The target is an anti-sigma factor antagonist from Streptomyces.

Target sequence: MTPIHDADRPARRLRAEQRTAAGIRVVSLHGEIDHNAKDLLRKALGPYDARPAHIVADLGGVTFLDSSGISVFIAAHQQIADAGGWLRIAAPQEAVREVLRLVTVDSVIACYPTLEQALSG

Starting minibinder: SELEKLRAFFKEFKRAVKKLPKGTSPDEAFKYIAEQYRRLADKYGVDVSKYFPEDDIIYIGYLRFRQQ

In silico complex, binder last:
């Protein structure tokens, strides 16, 4: 049996689920946001060309975020804003929160400690 | 440490971008932000691009400028 690469393990592979609450699209993310997750993350946050979108990216299940994820989030933020909507980040775990703070993404994209706070925003 | 240099870079980079006048054209803003990136990387002796693409960092600065 060939060992599974860490990036191929189901528990680490990014998953996205979405629902709508009061006109806000909540995208719940689980796993690791790395280079392999870019396409899934981009699709989960889009499309941006419909009517103005109000999106909360719930990072409560996200255990890892690198520069690949940062690139997708800042591009999505701008595309959503250009269409008259907004993107908020909810519930980043400590390690992810520290990356967002380091690069000052939290000064461009509103970050909230909890999903409830992001929805009340 | 390298992390301390990165933190100093980003703190001052954010402040430098805040100094841009609201009416600055996009082209002038990008030029200024790119110059601050280079100046501050030199000042703190840190290669920020080792960790984050330079274009992303400059673009974050531009997005912050647009929000003020």
């Amino acid at each position: 049996m060939t060992p599974i690469h860490d990036a191929d393990r189901p528990a680490r592979r990014l998953r996205a689920e979405q629902r709508t609450a009061a006109g806000i699209r909540v995208v719940s993310l689980h796993g690791e946001i790395d280079h392999n997750a870019k396409d899934l993350l981009r699709k989960a946050l889009g499309p941006y060309d419909a009517r103005p979108a109000h999106i909360v990216a719930d990072l409560g299940g996200v255990t890892f975020l690198d520069s690949s994820g940062i690139s997708v989030f800042i591009a999505a933020h701008q595309q959503i804003a250009d269409a008259g909507g907004w993107l908020r980040i909810a519930a980043p775990q400590e390690a992810v929160r520290e990356v967002l703070r380091l690069v000052t993404v939290d000064s461009v994209i509103a970050c909230y400690p909890t999903l409830e706070q992001a929805l009340s925003g | 440490s390298e992390l301390e240099k990165l933190r100093a870079f980003f703190k001052e980079f954010k402040r430098a971008v805040k100094k841009l006048p609201k009416g600055t054209s996009p082209d002038e803003a990008f030029k200024y932000i790119a110059e601050q990136y280079r100046r501050l990387a030199d000042k703190y002796g840190v290669d920020v691009s080792k960790y984050f693409p330079e274009d992303d960092i400059i673009y974050i600065g531009y997005l912050r400028f647009r929000q003020q």

Every structure and every change in binding described here is a computed prediction, and none has been confirmed by measurement.

The first variant makes two swaps, F10Y in the binder's first helix and F52Y in a loop. Both phenylalanines rest on the target's Leu102 and Val103, and Phe52 also reaches Ser67. The predicted verdict on binding is much worse than for the starting design, which remains the incumbent. No reliable placement on the target emerges. The added hydroxyls may be costly to bury against a greasy surface, though either swap could be responsible.

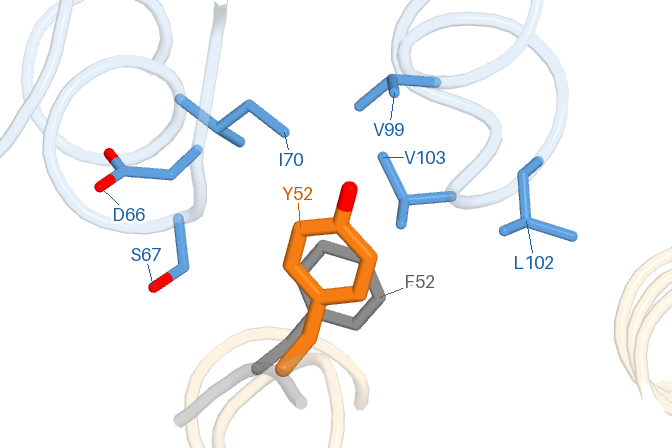
F52Y beside the target's Ser67, Leu102 and Val103, with the old side chain in gray, the new one in orange and target residues in blue. These views use one predicted model apiece and draw its polar contacts as dashes; only those that persist from model to model count as bonds in the text.

Next, F52I is paired with Y59Q, which replaces a third-helix tyrosine lying against the target's Ile74. Predicted affinity falls far below the incumbent's. Ile52 keeps Val103 but loses Ser67 and Leu102, while Gln59 holds on to Ile74 and hydrogen-bonds to the target's Gln78. Contacts shift elsewhere too, with the binder's Ile60 leaving Val105. The new bond apparently cannot make up for removing two aromatic rings.

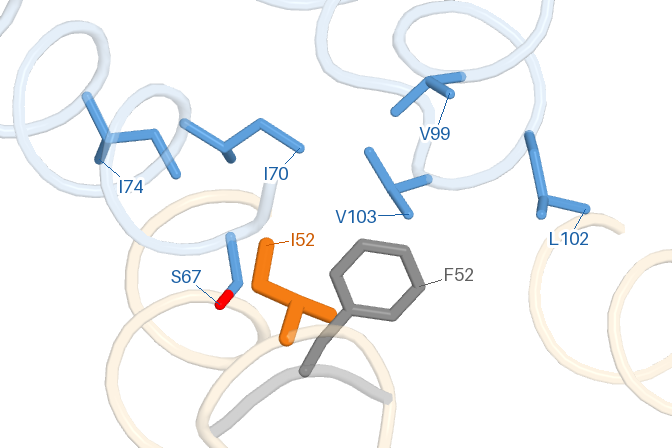
F52I with the target's Ser67, Leu102 and Val103.

L6I alters a first-helix leucine that only grazes the target's Leu102. In this variant, modelled recognition of the target is poorer than in the incumbent. Ile6 actually sits more fully against Leu102, so the contacts don't explain the loss. Isoleucine branches close to the backbone, which may suit the helix less well.

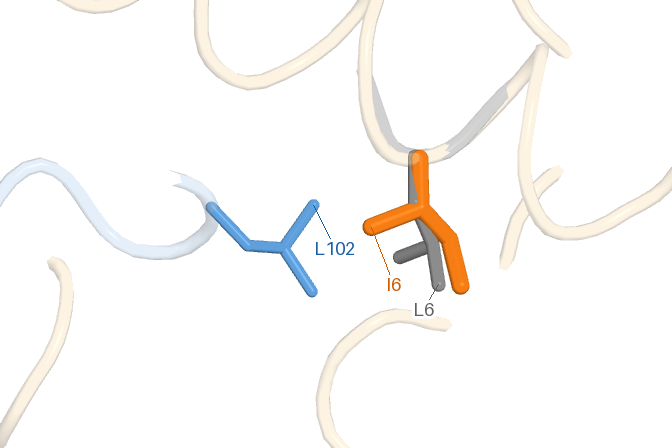
L6I next to the target's Leu102.

F10Q and D56F come together. Phe10 covers Leu102 and Val103, while Asp56, in the third helix, hydrogen-bonds to the target's Ser71 and leans on Ile74. Binding is predicted to worsen sharply, and the model cannot settle on a complex. A polar amide may be a poor cover for the hydrophobic patch, or a ring may be too bulky at position 56.

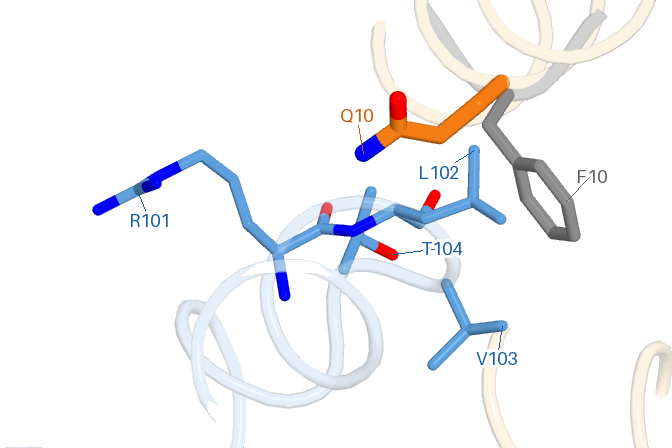
F10Q overlaid on the incumbent's complex, near the target's Leu102 and Val103.

Y59F removes the hydroxyl from the ring on Ile74, and Q67V replaces a glutamine near the binder's tip. That glutamine hydrogen-bonds to the target's His77 and to the backbone of Val108, a residue it also rests against. Computed affinity decreases relative to the incumbent. Phe59 keeps Ile74 and takes up Gln78 as the binder's Leu63 lets it go, but Val67 finds no lasting partner. The lost hydrogen bonds are the likelier cause, although the swaps are not tested separately.

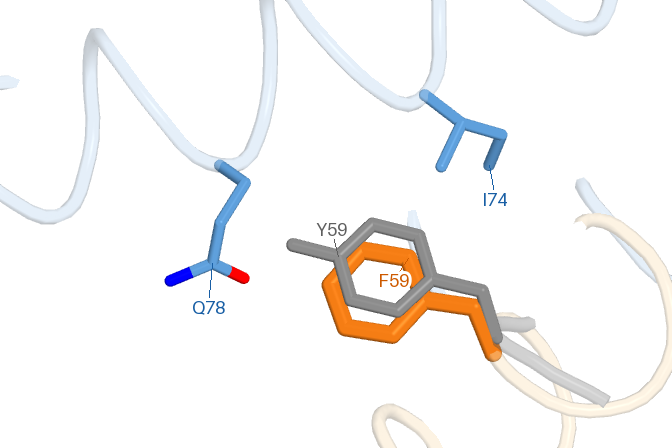
Y59F with the target's Ile74 and Gln78.

K14R exchanges one positive residue for another in the first helix, where Lys14 lies against Thr104 in a target loop. Predicted recognition is poorer than the incumbent's. Arg14 makes the same contact, so the interface offers no clear explanation.

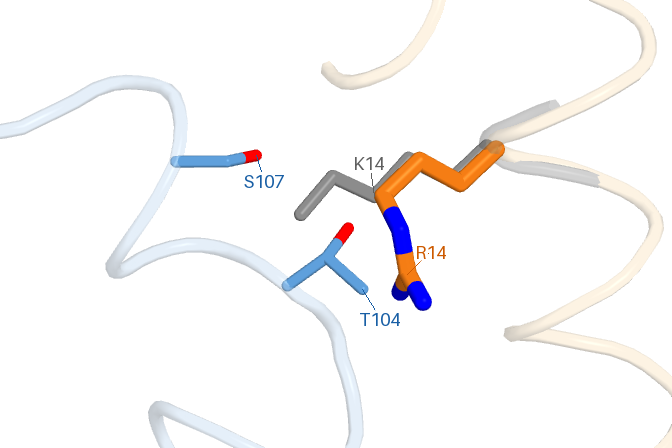
K14R near the target's Thr104 and Ser107.

The next variant combines I60W and R66T in the third helix. Ile60 nestles against the target's Ile74 and Val105, and Arg66 forms a salt bridge with its Asp82. The computed verdict is a large loss of binding, with no trustworthy docked arrangement. Tryptophan may overfill the space that isoleucine occupies, while threonine gives up the charge pair and is less comfortable in a helix.

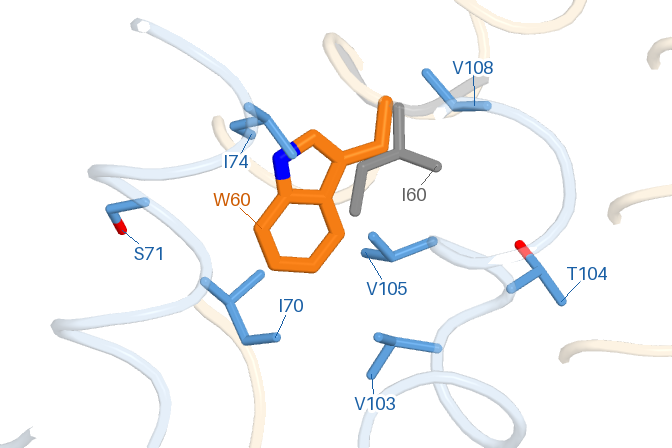
I60W overlaid on the incumbent's complex, among the target's Ile74, Val105 and Val108.

D56L replaces the aspartate that bonds to Ser71 and touches Ile74. Predicted affinity increases, and this variant becomes the incumbent. Leu56 settles against the target's Ile70 and Ser71, and the binder's Ile57 now meets Val103, though Ile60 leaves Val105 and Leu63 leaves Gln78. A charged group is expensive to shield from water, so a modest hydrophobic side chain probably suits this spot better, even at the price of a hydrogen bond.

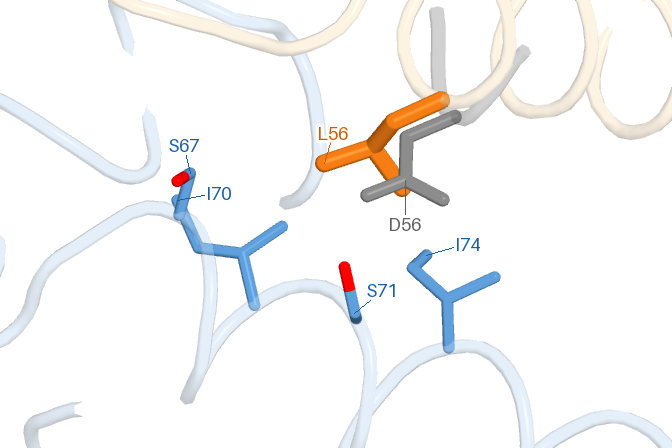
D56L with the target's Ser67, Ile70, Ser71 and Ile74.

With Leu56 in place, I60R and L63V change the third-helix residues that sit on the target's Ile74 and Val108, respectively. Recognition is predicted to be far poorer than in the incumbent, and the binder has no dependable position on the target. Arginine would bring a charge into hydrophobic surroundings, a plausible problem, but the shorter valine may contribute too.

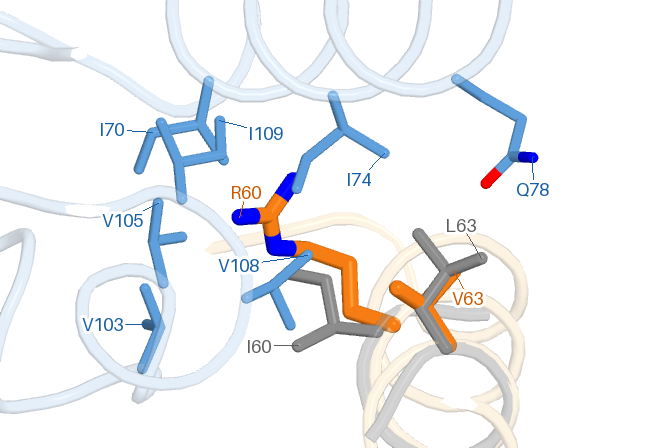
I60R and L63V overlaid on the incumbent's complex, near the target's Ile74, Gln78 and Val108.

F10Y returns alongside L56F, altering the ring on Leu102 and Val103 and the leucine on Ile70 and Ser71. Modelled binding worsens greatly, and no convincing complex forms. Each swap has already appeared in another pair with the same result, which casts suspicion on both without isolating either.

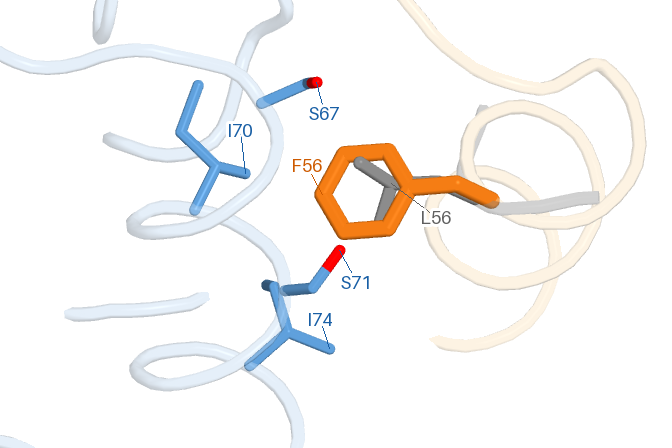
L56F overlaid on the incumbent's complex, beside the target's Ile70, Ser71 and Ile74.

F52G removes the loop's phenylalanine ring, which in the incumbent lies on Leu102 and Val103. Expected affinity drops steeply. Gly52 merely brushes Ser67, the binder's Tyr51 picks up Leu102, and Leu56 loses Ile70. Since this swap is made alone, it is good evidence that Phe52 matters, probably both for covering the hydrophobic patch and for steadying the loop that leads into the third helix.

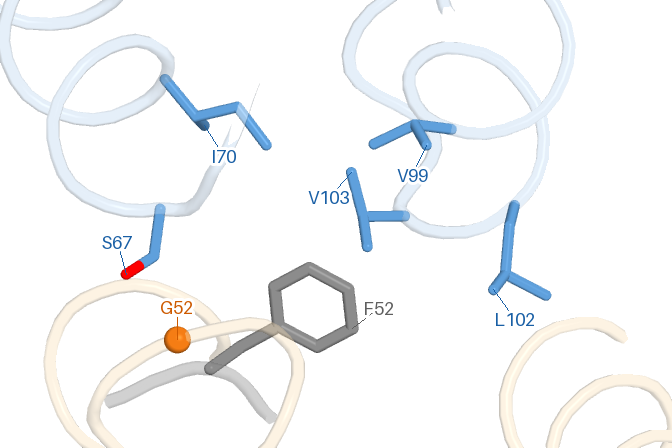
F52G with the target's Ser67, Ile70, Leu102 and Val103.

K14R is now tried on the Leu56 design, where Lys14 both touches Thr104 and hydrogen-bonds to the target's Ser107. Predicted recognition is about equal to that of the incumbent, which stays. Arg14 keeps Thr104 and loses the bond, while the binder's Leu63 gains Ile74 and Gln78. These changes may offset each other, but arginine offers no advantage in either background.

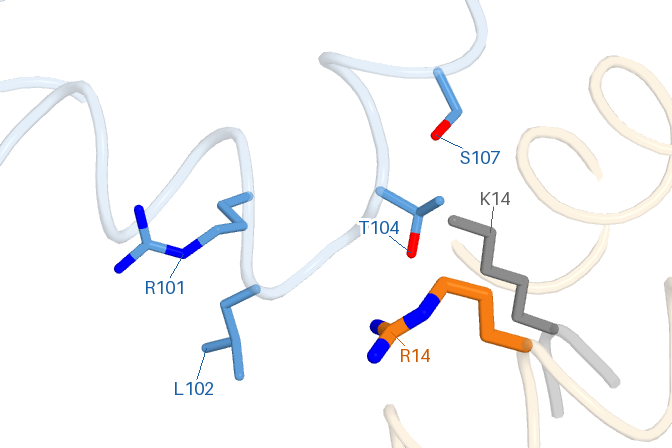
K14R beside the target's Leu102, Thr104 and Ser107.

R66Q replaces an arginine that, in the incumbent, no longer pairs with Asp82 and only skims the target's Gln78. The predicted verdict on binding is roughly steady, so the swap is not kept. Gln66 skims Gln78 in the same way, suggesting that the positive charge does little here.

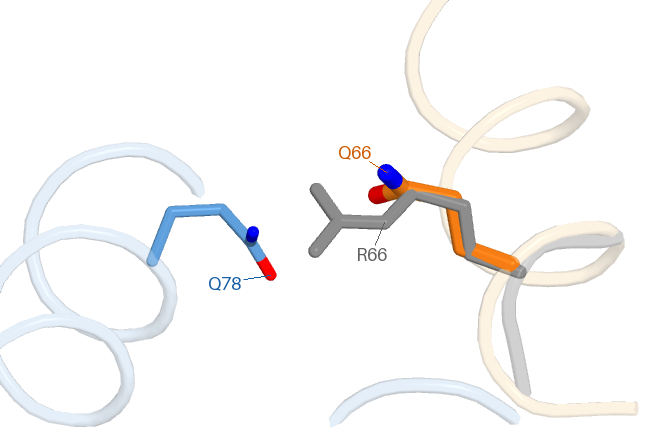
R66Q near the target's Gln78.

F10M and L63V swap the ring on Leu102 and Val103 and the leucine on Val108. Computed affinity decreases relative to the incumbent. Met10 retains only Val103, while Val63 keeps Val108 and adds Gln78. The binder's Leu6 moves onto Leu102, its Pro53 and Leu56 reach Ser67, and its Arg64 leaves Ser107. These scattered gains may not compensate for losing the broad ring, though valine could share the blame.

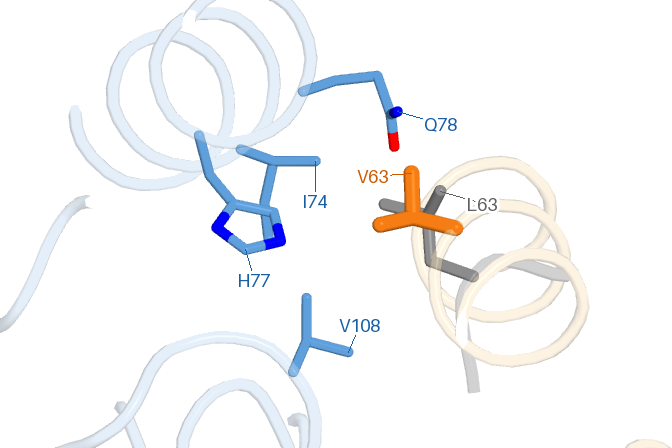
L63V with the target's Ile74, Gln78 and Val108.

I58L changes a third-helix residue that has no persistent contact with the target. Modelled recognition is essentially equal to the incumbent's, and Ile58 stays. Leu58 does not engage the target either, as one might expect of a conservative swap away from the interface.

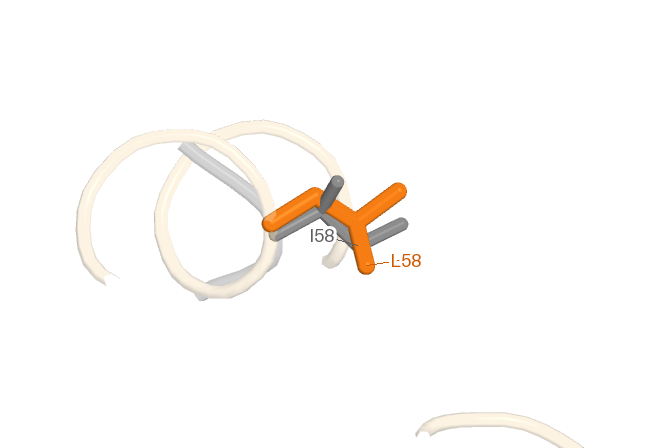
I58L, with no target residue close enough to be drawn.

R66G strips away the side chain that lightly brushes Gln78. Binding is predicted to worsen. Gly66 holds no target contact, but there was little to lose. Because glutamine is tolerated here, the likelier explanation is that flexible glycine loosens the end of the helix, right beside Gln67 and its hydrogen bonds.

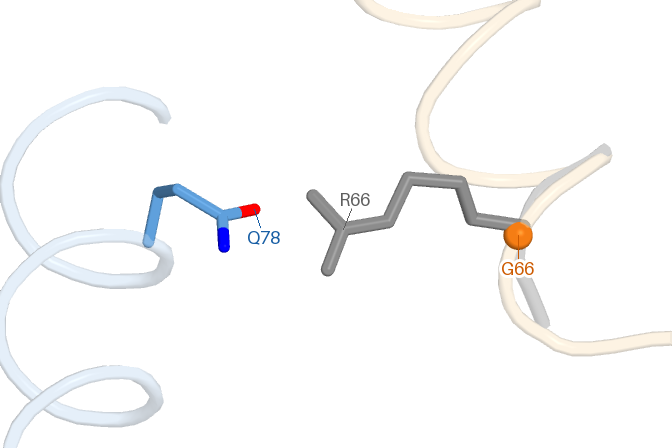
R66G near the target's Gln78.

F10Y appears again, this time with L56R, changing the residues on the Leu102 and Val103 patch and on Ile70 and Ser71. Predicted affinity is far lower than the incumbent's, and the model finds no credible way to seat the binder. A charge beside Ile70 would plausibly undo the benefit of leucine, but every variant carrying Tyr10 has fared this way, so arginine's share is unknown.

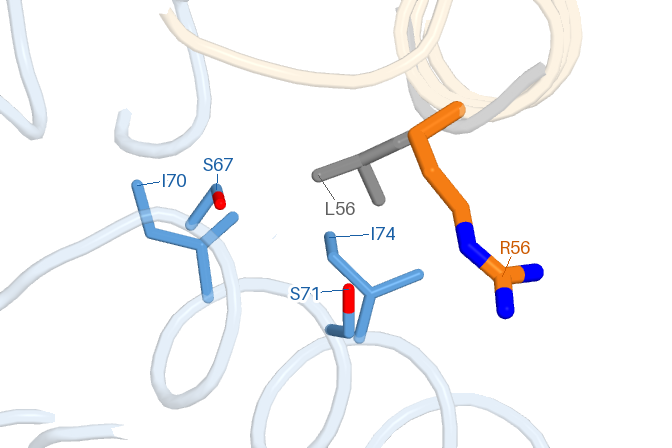
L56R overlaid on the incumbent's complex, beside the target's Ile70, Ser71 and Ile74.

F10L, on its own, puts a smaller hydrophobic residue in place of the ring spanning Leu102 and Val103. Computed recognition is much poorer than in the incumbent. Leu10 touches Leu102 but loses Val103, and the binder's Arg7 also comes to lie on Leu102. Being greasy is apparently not enough at this position: like methionine, leucine covers only part of the patch.

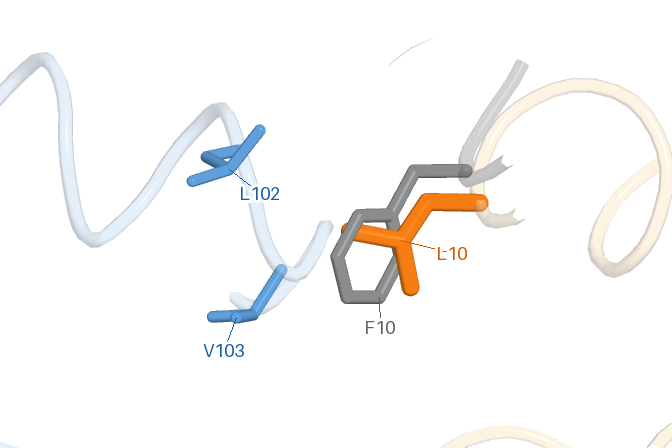
F10L with the target's Leu102 and Val103.

E54K and R64A both fall in the third helix. Glu54 has no regular partner on the target, whereas Arg64 rests against Ser107. The predicted verdict is improved binding, and this variant takes over as the incumbent. Lys54 stays clear of the target, and Ala64 only grazes Ser107 and Val108, so the contacts don't account for the gain. Alanine may favor the helix or relieve crowding, and lysine may improve the local charge balance, but neither can be credited alone.

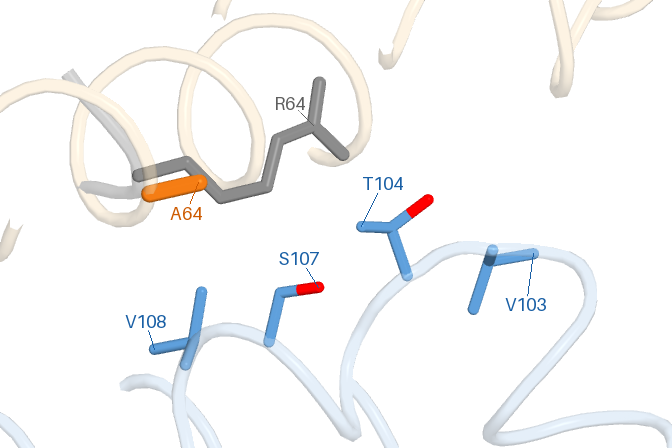
R64A near the target's Thr104, Ser107 and Val108.

The best design overall carries D56L, E54K and R64A. It is predicted to bind better than the starting design, and its interface is modelled with confidence.

Final sequence: SELEKLRAFFKEFKRAVKKLPKGTSPDEAFKYIAEQYRRLADKYGVDVSKYFPKDLIIYIGYLAFRQQ

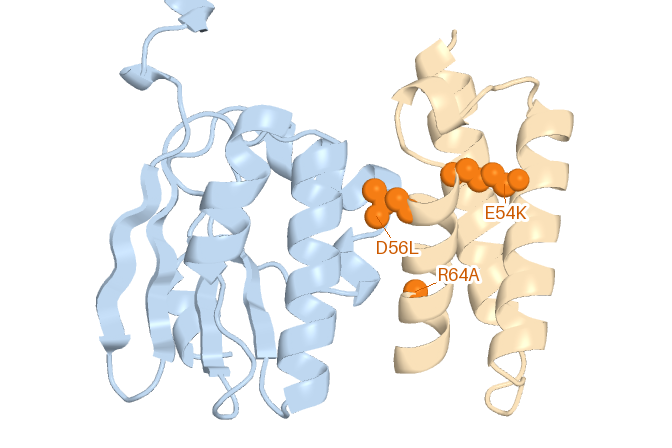
The whole final complex, with the target in pale blue, the binder in pale orange and the side chains that differ from the start as orange spheres.

The predictions favor a binder that covers this target's hydrophobic surface with closely fitted side chains. Phenylalanines at binder positions 10 and 52 share the target's Leu102 and Val103, and every variant that replaces either one does worse. Position 56 favors leucine over aspartate against Ile70 and Ser71. Along the same helix, the best design keeps Ile57 on Val103, Tyr59 and Ile60 on Ile74, and Leu63 on Gln78 and Val108, though the evidence for these comes from contacts and, for the last three, paired swaps.

Around that core, the predictions favor keeping Lys14 against Thr104, and Gln67 for its hydrogen bonds to His77 and the Val108 backbone. Position 64 can be as small as alanine, at least alongside Lys54, while position 58 accepts leucine and position 66 accepts glutamine. The changes to avoid are shrinking either key phenylalanine, putting isoleucine at position 6 and putting glycine at position 66. Hydroxyls on the two key rings, and bulky or charged residues at positions 56 and 60, also look unfavorable, although those substitutions are only seen in combination with other swaps.